# Designing an antibody against an acidic patch on Pseudomonas MutT

A short loop running into a helix gives an antibody an awkward mix of chemistry to recognize. This site on the Pseudomonas protein MutT has two negatively charged aspartates and several amide side chains, all comfortable in water, interleaved with nonpolar residues such as proline and alanine. A binder has to cover the nonpolar surface while compensating the polar groups for the water they lose.

The target sequence: MEFTRDRFNGIIVNASSLPNDPQALQDAVDALVILIENERLALAWVTLPISNAQSIPIFTAAGFSFHSCLTDQLTLVRRPLDQVFVPFIPTHTVGAGAIVINEAGELLVVKERGTQGFKLPGGHVDNAERIQDSIEREVLEETGIESKF

The starting antibody Fv: VH: EVQLQESGPSLVKPSQTLSLTCSVTGDSVSKGFWSWIRKFPGNKLEYMGYILNNGITIYHPSLKSRISITRDTSKNQYYLQLNSVTTEDTATYYCASNTHYVWGAGTTVTVSS VL: DIVLTQSPATLSVTPGDSVSLSCRASQSVSKSLHWYQQKSHESPRLLIKYATTLQSGIPSRFSGSGSGTDFTLSINSVETEDFGMYFCQQAWDGPRTFGGGTKLEIK

The two are predicted to dock like this:
Amino acid sequence: MEFTRDRFNGIIVNASSLPNDPQALQDAVDALVILIENERLALAWVTLPISNAQSIPIFTAAGFSFHSCLTDQLTLVRRPLDQVFVPFIPTHTVGAGAIVINEAGELLVVKERGTQGFKLPGGHVDNAERIQDSIEREVLEETGIESKF
Amino acid sequence: EVQLQESGPSLVKPSQTLSLTCSVTGDSVSKGFWSWIRKFPGNKLEYMGYILNNGITIYHPSLKSRISITRDTSKNQYYLQLNSVTTEDTATYYCASNTHYVWGAGTTVTVSS
Amino acid sequence: DIVLTQSPATLSVTPGDSVSLSCRASQSVSKSLHWYQQKSHESPRLLIKYATTLQSGIPSRFSGSGSGTDFTLSINSVETEDFGMYFCQQAWDGPRTFGGGTKLEIK
Repeated sequence: MEFTRDRFNGIIVNASSLPNDPQALQDAVDALVILIENERLALAWVTLPISNAQSIPIFTAAGFSFHSCLTDQLTLVRRPLDQVFVPFIPTHTVGAGAIVINEAGELLVVKERGTQGFKLPGGHVDNAERIQDSIEREVLEETGIESKF
Repeated sequence: EVQLQESGPSLVKPSQTLSLTCSVTGDSVSKGFWSWIRKFPGNKLEYMGYILNNGITIYHPSLKSRISITRDTSKNQYYLQLNSVTTEDTATYYCASNTHYVWGAGTTVTVSS
Repeated sequence: DIVLTQSPATLSVTPGDSVSLSCRASQSVSKSLHWYQQKSHESPRLLIKYATTLQSGIPSRFSGSGSGTDFTLSINSVETEDFGMYFCQQAWDGPRTFGGGTKLEIK
């Protein structure tokens, strides 16, 4: 079993180094769990292509949980009981923009660095943020202008 | 100490079903992986298949249409069935623990009219 | 199927000699290769698992090396009890397969 180390005191298992034989895989995963515990690793990652789907039960029985899934692959993660940080990957993002008009009827627009033309102020809605608050925050961040919804 | 012992007929007629029993002591057949392996005349070994702890079976592709491996946890035994045998199925049959790497003594089965 | 080719087919030696047995796989099996010994009228006995790991209870004169496609079982100073058949077995991909064996016999 081969793996690389990451900057978060973790490892990323190379799925191409895994045997297809169930017993050989079980033995390899058992050894991996021992390594994780002996080195006190914060995270262990494996991304299984769909052709390795038969490996999923062995990893989940060893304490790996589902992290993210694409059409042709599944990423699993094993983490300590006292989790401090796991990178979040949203399935979707929400964008919001504002039409801000002054008392003279003039439209507030912004110009982003490295782009041509003008855009409405706006951006991504943060996790657990109300859309109203996101719009007011983005207008202030991008223009320096306080606005009222 | 894990021990395995094969039992069953020593002679089977062509077209019949070969049925063998592996009796296990020292561990439970519900744990680990348990296999059947055969040795042909001329010392050729063939890994026939095995049963996993969750009951899933893995079979050699050439045998898949006529092999069955099952178990009985209350008797601590697991079984081989090989349907539609021919003289080419004449071999010494071994049961084995994949987890402990221990084999039974083997039982010689002749397929003959 | 992954074919394992063992050589030589027969190896005649005098007790005290050191020997090497070869197993070559038709494609990479990484380190998922095991070595078994079978003496006359006995069941196979595991010597080495995962190419290099000596099984508990096996004398230290046995050792294994290799990875990928080329594997070697070495016996340092053969003893009279070591004569018999030696098989390699891959457990990387299904179906699991065995080599044809090497017979170690007294010269």

HC and LC mark the antibody's heavy and light chains, each numbered sequentially along the sequence shown. All structures and outcomes here come from a structural model, so they are plausible predictions that no experiment has checked.

In the starting design, LC W92 lies against target S17, L18 and P19 and makes backbone hydrogen bonds with target N20 and D21. Target D21 also forms a salt bridge with LC R96 and a hydrogen bond with HC Y50. Further hydrogen bonds join LC D93 to target N20 and LC Y50 to target D27. HC F33 and HC L52 cover target P22, while HC F33 and HC N98 meet target Q23.

1. The first candidate, HC G32N + HC T99P, is predicted to bind more tightly than the starting design. In CDR-H3, the threonine only grazes target Q23, whereas the proline ring rests against it. HC position 32, in CDR-H1, has no lasting target contact as either glycine or asparagine. Both substitutions could restrict loop flexibility, but they arrive together, so neither can take the credit. The pair is carried forward as the running best.

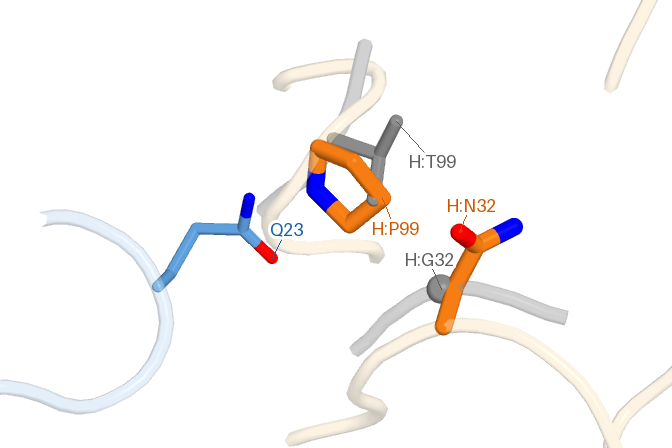
HC T99P + HC G32N with target Q23, showing old side chains in gray, new ones in orange and the target in blue. The close-ups each come from a single predicted structure, whose polar contacts are dashed; some don't hold up in repeat predictions, and the text doesn't count them.

2. With LC Y50S, predicted affinity is far lower. This CDR-L2 tyrosine lies against target A24 and D27 and hydrogen-bonds to the aspartate, while the serine variant has no reliable modelled pose. Serine keeps a hydroxyl group, but it is probably too short to place it where the tyrosine does. The tyrosine stays.

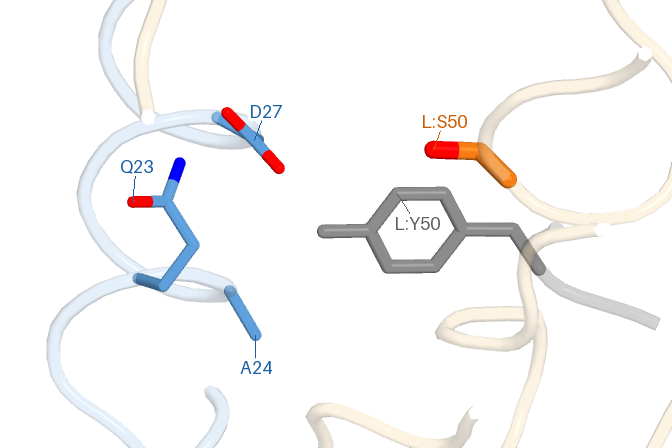
LC Y50S beside target Q23, A24 and D27.

3. LC A91S ranks far below the running best. The CDR-L3 alanine makes only glancing contact with target P19, D21 and A24, yet with serine the antibody cannot be placed with confidence. An added hydroxyl may be costly in a confined space without a partner, though such light contacts do not explain the size of the drop.

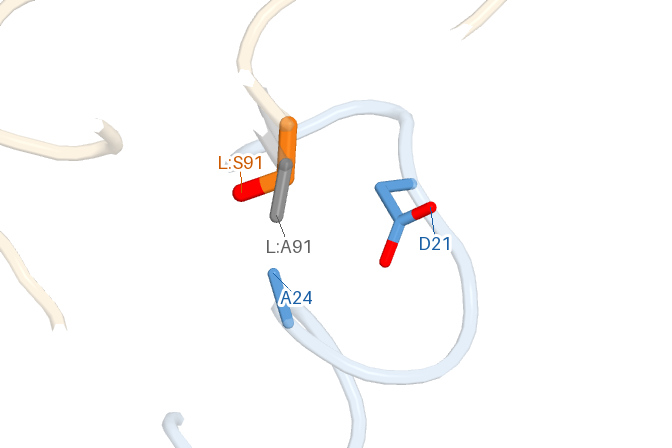
LC A91S laid onto the earlier design's pose, with target D21 and A24.

4. HC F33Y, in CDR-H1, is predicted to be very harmful. The phenylalanine sits against target P22, Q23 and Q26 at the start of the helix, and no dependable pose emerges for the tyrosine. The two residues differ by a single hydroxyl, which suggests that the tip of this ring lacks either the room or a partner for a polar group. Phenylalanine is retained.

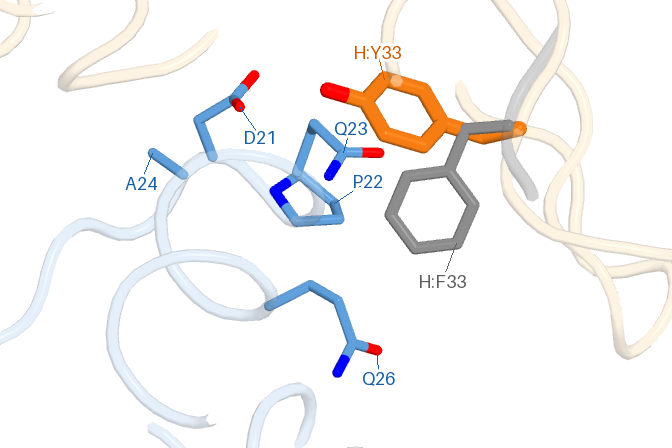
HC F33Y laid onto the earlier design's pose, with target D21, P22, Q23, A24 and Q26.

5. The candidate carrying LC R96K is predicted to bind much more weakly. The CDR-L3 arginine presses against target D21 and forms a salt bridge with it, whereas lysine leaves the binding arrangement uncertain. Positive charge alone seems insufficient. Arginine reaches farther, and its flat guanidinium group can offer a carboxylate two hydrogen bonds in a geometry that lysine cannot copy.

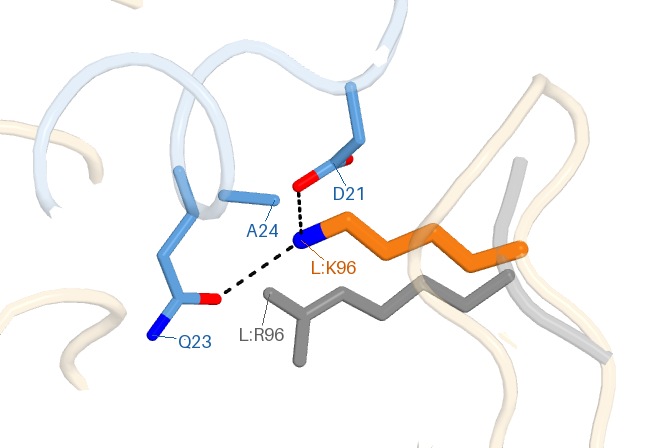
LC R96K near target D21, Q23 and A24.

6. LC S32D, in CDR-L1, lowers predicted affinity sharply. The serine just brushes target P19 and A24, and the aspartate variant yields no trustworthy pose. One possible reason is that it brings a negative charge toward a surface already carrying target D21 and D27. The first candidate remains the running best.

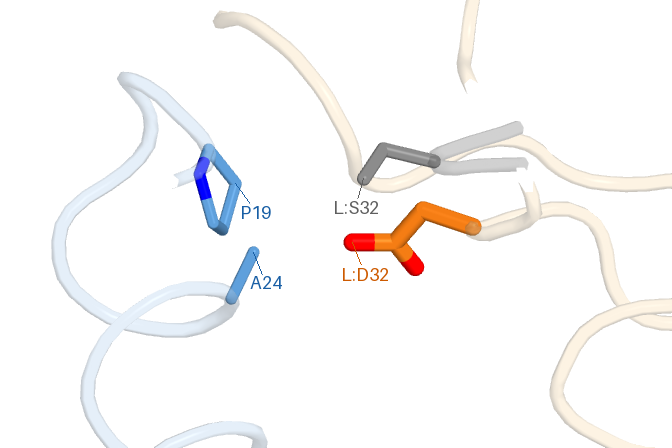
LC S32D with target P19 and A24.

7. For LC G94L, predicted affinity is higher. Glycine at this CDR-L3 position hardly reaches target D21, while leucine lies across target N20, D21 and P22, where the loop becomes a helix. The gain plausibly comes from covering previously unused surface, including a proline ring that suits a hydrocarbon neighbor. The running best is now HC G32N + HC T99P + LC G94L.

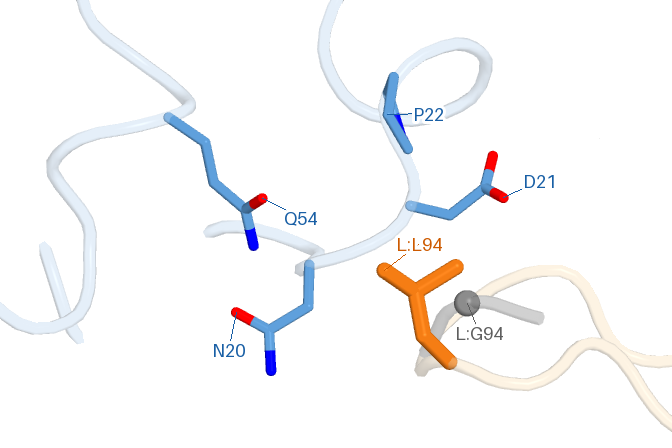
LC G94L with target N20, D21, P22 and Q54.

8. LC Y50E ranks far lower than this new running best. Where tyrosine contacts target D27 and hydrogen-bonds to it, glutamate sets one negative charge close to another. Two contacts elsewhere also disappear: HC N98 with target Q23, and LC W92 with target S17. Repulsion probably adds to the cost of the missing hydrogen bond, and the disturbance appears to spread across the interface.

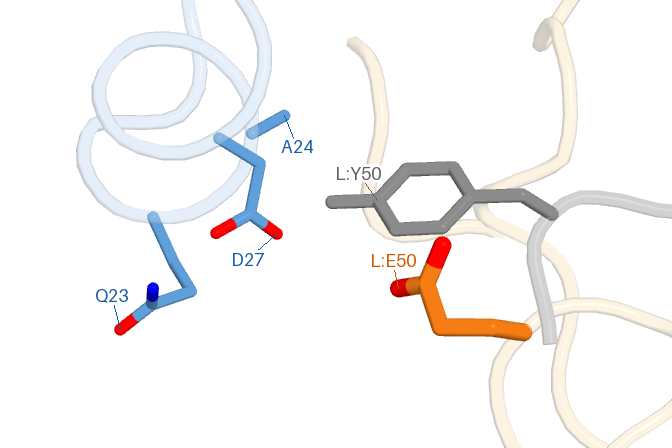
LC Y50E alongside target Q23, A24 and D27.

9. Much weaker binding is predicted for HC N98I. Both asparagine and isoleucine rest against target Q23 from CDR-H3, so the contacts do not account for the difference. A branched, nonpolar side chain may be a poor neighbor for the glutamine's amide, or it may alter the antibody loop itself. The asparagine is kept.

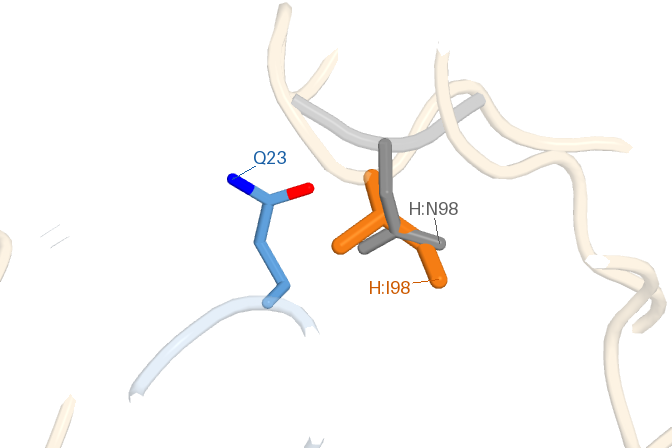
HC N98I next to target Q23.

10. LC Y50F is predicted to be strongly harmful. Phenylalanine preserves the ring but lacks the hydroxyl that bonds to target D27, and the model finds no convincing pose for it. Taken with the serine and glutamate results, this suggests that the position needs a hydrogen-bond donor held at the reach of a tyrosine ring.

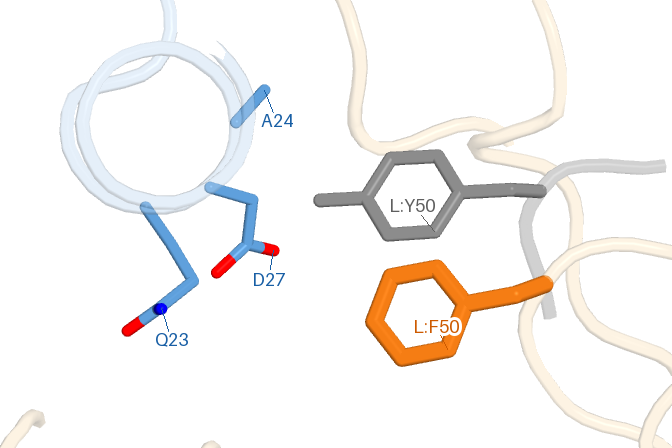
LC Y50F with target Q23, A24 and D27.

11. LC S32D, now tried in the design containing LC L94, again ranks far lower. This time there is a pose to inspect: serine grazes target A24, and aspartate grazes target P19 and A24. That small difference explains little by itself. Neither target side chain can pair with a carboxylate, so the aspartate may be shedding water with nothing in return.

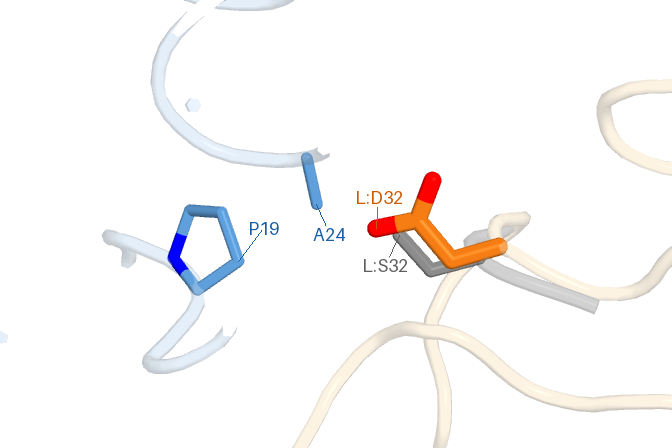
LC S32D shown beside target P19 and A24.

12. Combining HC N54D + LC A91K gives a far lower predicted affinity. Beforehand, the CDR-H2 asparagine lightly touches target P57, and the alanine lightly touches target D21 and A24. Afterward, the complex has no well-defined pose. Lysine might seem a match for the nearby aspartate, but it is bulky for a position where even serine fares badly. Either substitution could be responsible, and neither is kept.

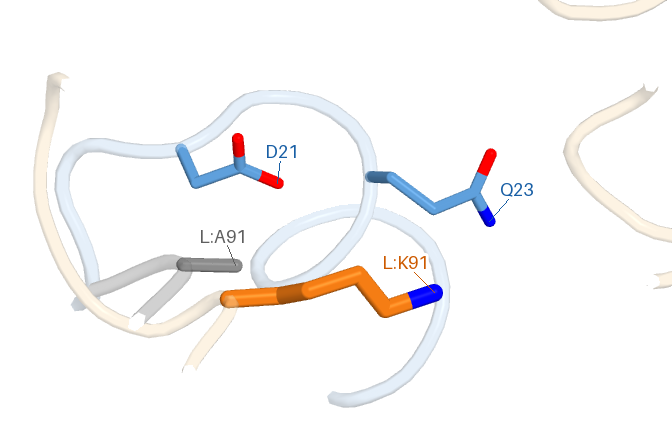
LC A91K near target D21 and Q23.

13. HC N98S + LC D93V is predicted to bind more weakly. The shorter serine retains only a faint contact with target Q23, and the CDR-L3 valine merely brushes target N20, where aspartate makes a hydrogen bond. Their neighbors shift too. LC W92 gains contact with target A24 but loses target S17 and L18, LC L94 gains a backbone hydrogen bond to target N20, and LC Y50 no longer lies against target D27. The losses apparently outweigh the gains, though the two substitutions' effects cannot be separated. The running best is unchanged.

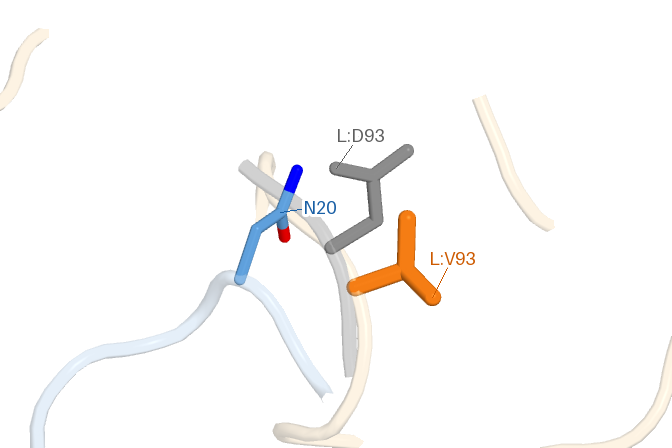
LC D93V beside target N20.

14. HC P99T, which restores the starting residue, is predicted to be helpful. In the running best, proline now only skims target Q23, whereas threonine hydrogen-bonds to it, and HC F33 gains contact with target Q26. A hydroxyl is a natural partner for glutamine's amide, which may explain the improvement. The starting threonine lacks this bond, so its value seems to depend on the rest of the design. The substitution is carried forward.

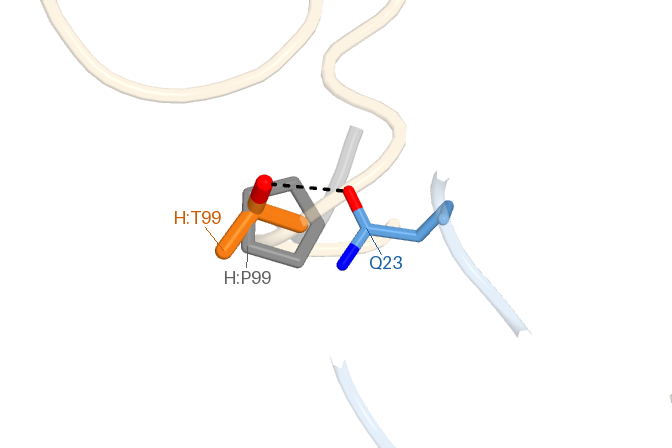
HC P99T with target Q23.

The overall best design is this last candidate, which differs from the start by HC G32N + LC G94L. It ranks far higher than the starting design, although confidence in its predicted interface is only moderate.

Its sequence: VH: EVQLQESGPSLVKPSQTLSLTCSVTGDSVSKNFWSWIRKFPGNKLEYMGYILNNGITIYHPSLKSRISITRDTSKNQYYLQLNSVTTEDTATYYCASNTHYVWGAGTTVTVSS VL: DIVLTQSPATLSVTPGDSVSLSCRASQSVSKSLHWYQQKSHESPRLLIKYATTLQSGIPSRFSGSGSGTDFTLSINSVETEDFGMYFCQQAWDLPRTFGGGTKLEIK

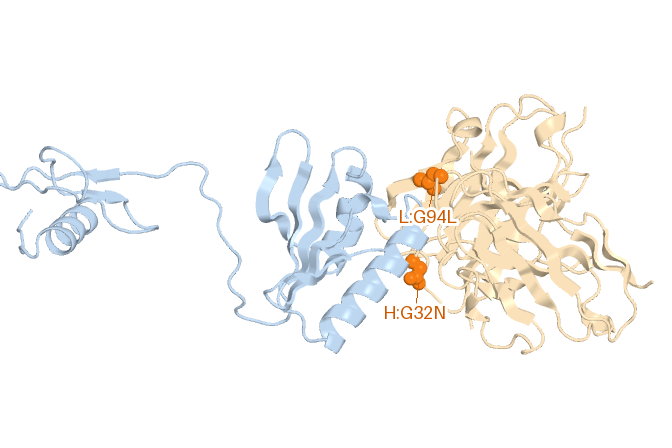
The whole final complex, with the target in pale blue, the antibody in pale orange and the side chains that differ from the start as orange spheres.

The predictions favor a binder that gives each of the site's aspartates a precisely shaped partner. Target D21 takes a salt bridge from arginine at LC 96 and a hydrogen bond from tyrosine at HC 50, while target D27 takes a hydrogen bond from tyrosine at LC 50. The target's amides are matched by small polar side chains: HC N98 and HC T99 at target Q23, and LC D93 at target N20.

Around these, the model favors nonpolar cover. LC W92 spans target S17 to P19, and HC F33, HC L52, HC I58 and LC L94 gather around target P22. Leucine at LC 94 has direct support from a single substitution, whereas HC N32 is never tested alone and its role remains unclear.

The predictions argue against negative charge at LC 32 or LC 50, isoleucine at HC 98, and serine in place of the small alanine at LC 91. They also warn against assuming that similar residues are interchangeable here: adding a hydroxyl to HC F33, removing one from LC Y50 or trading LC R96 for lysine each greatly lowers predicted affinity.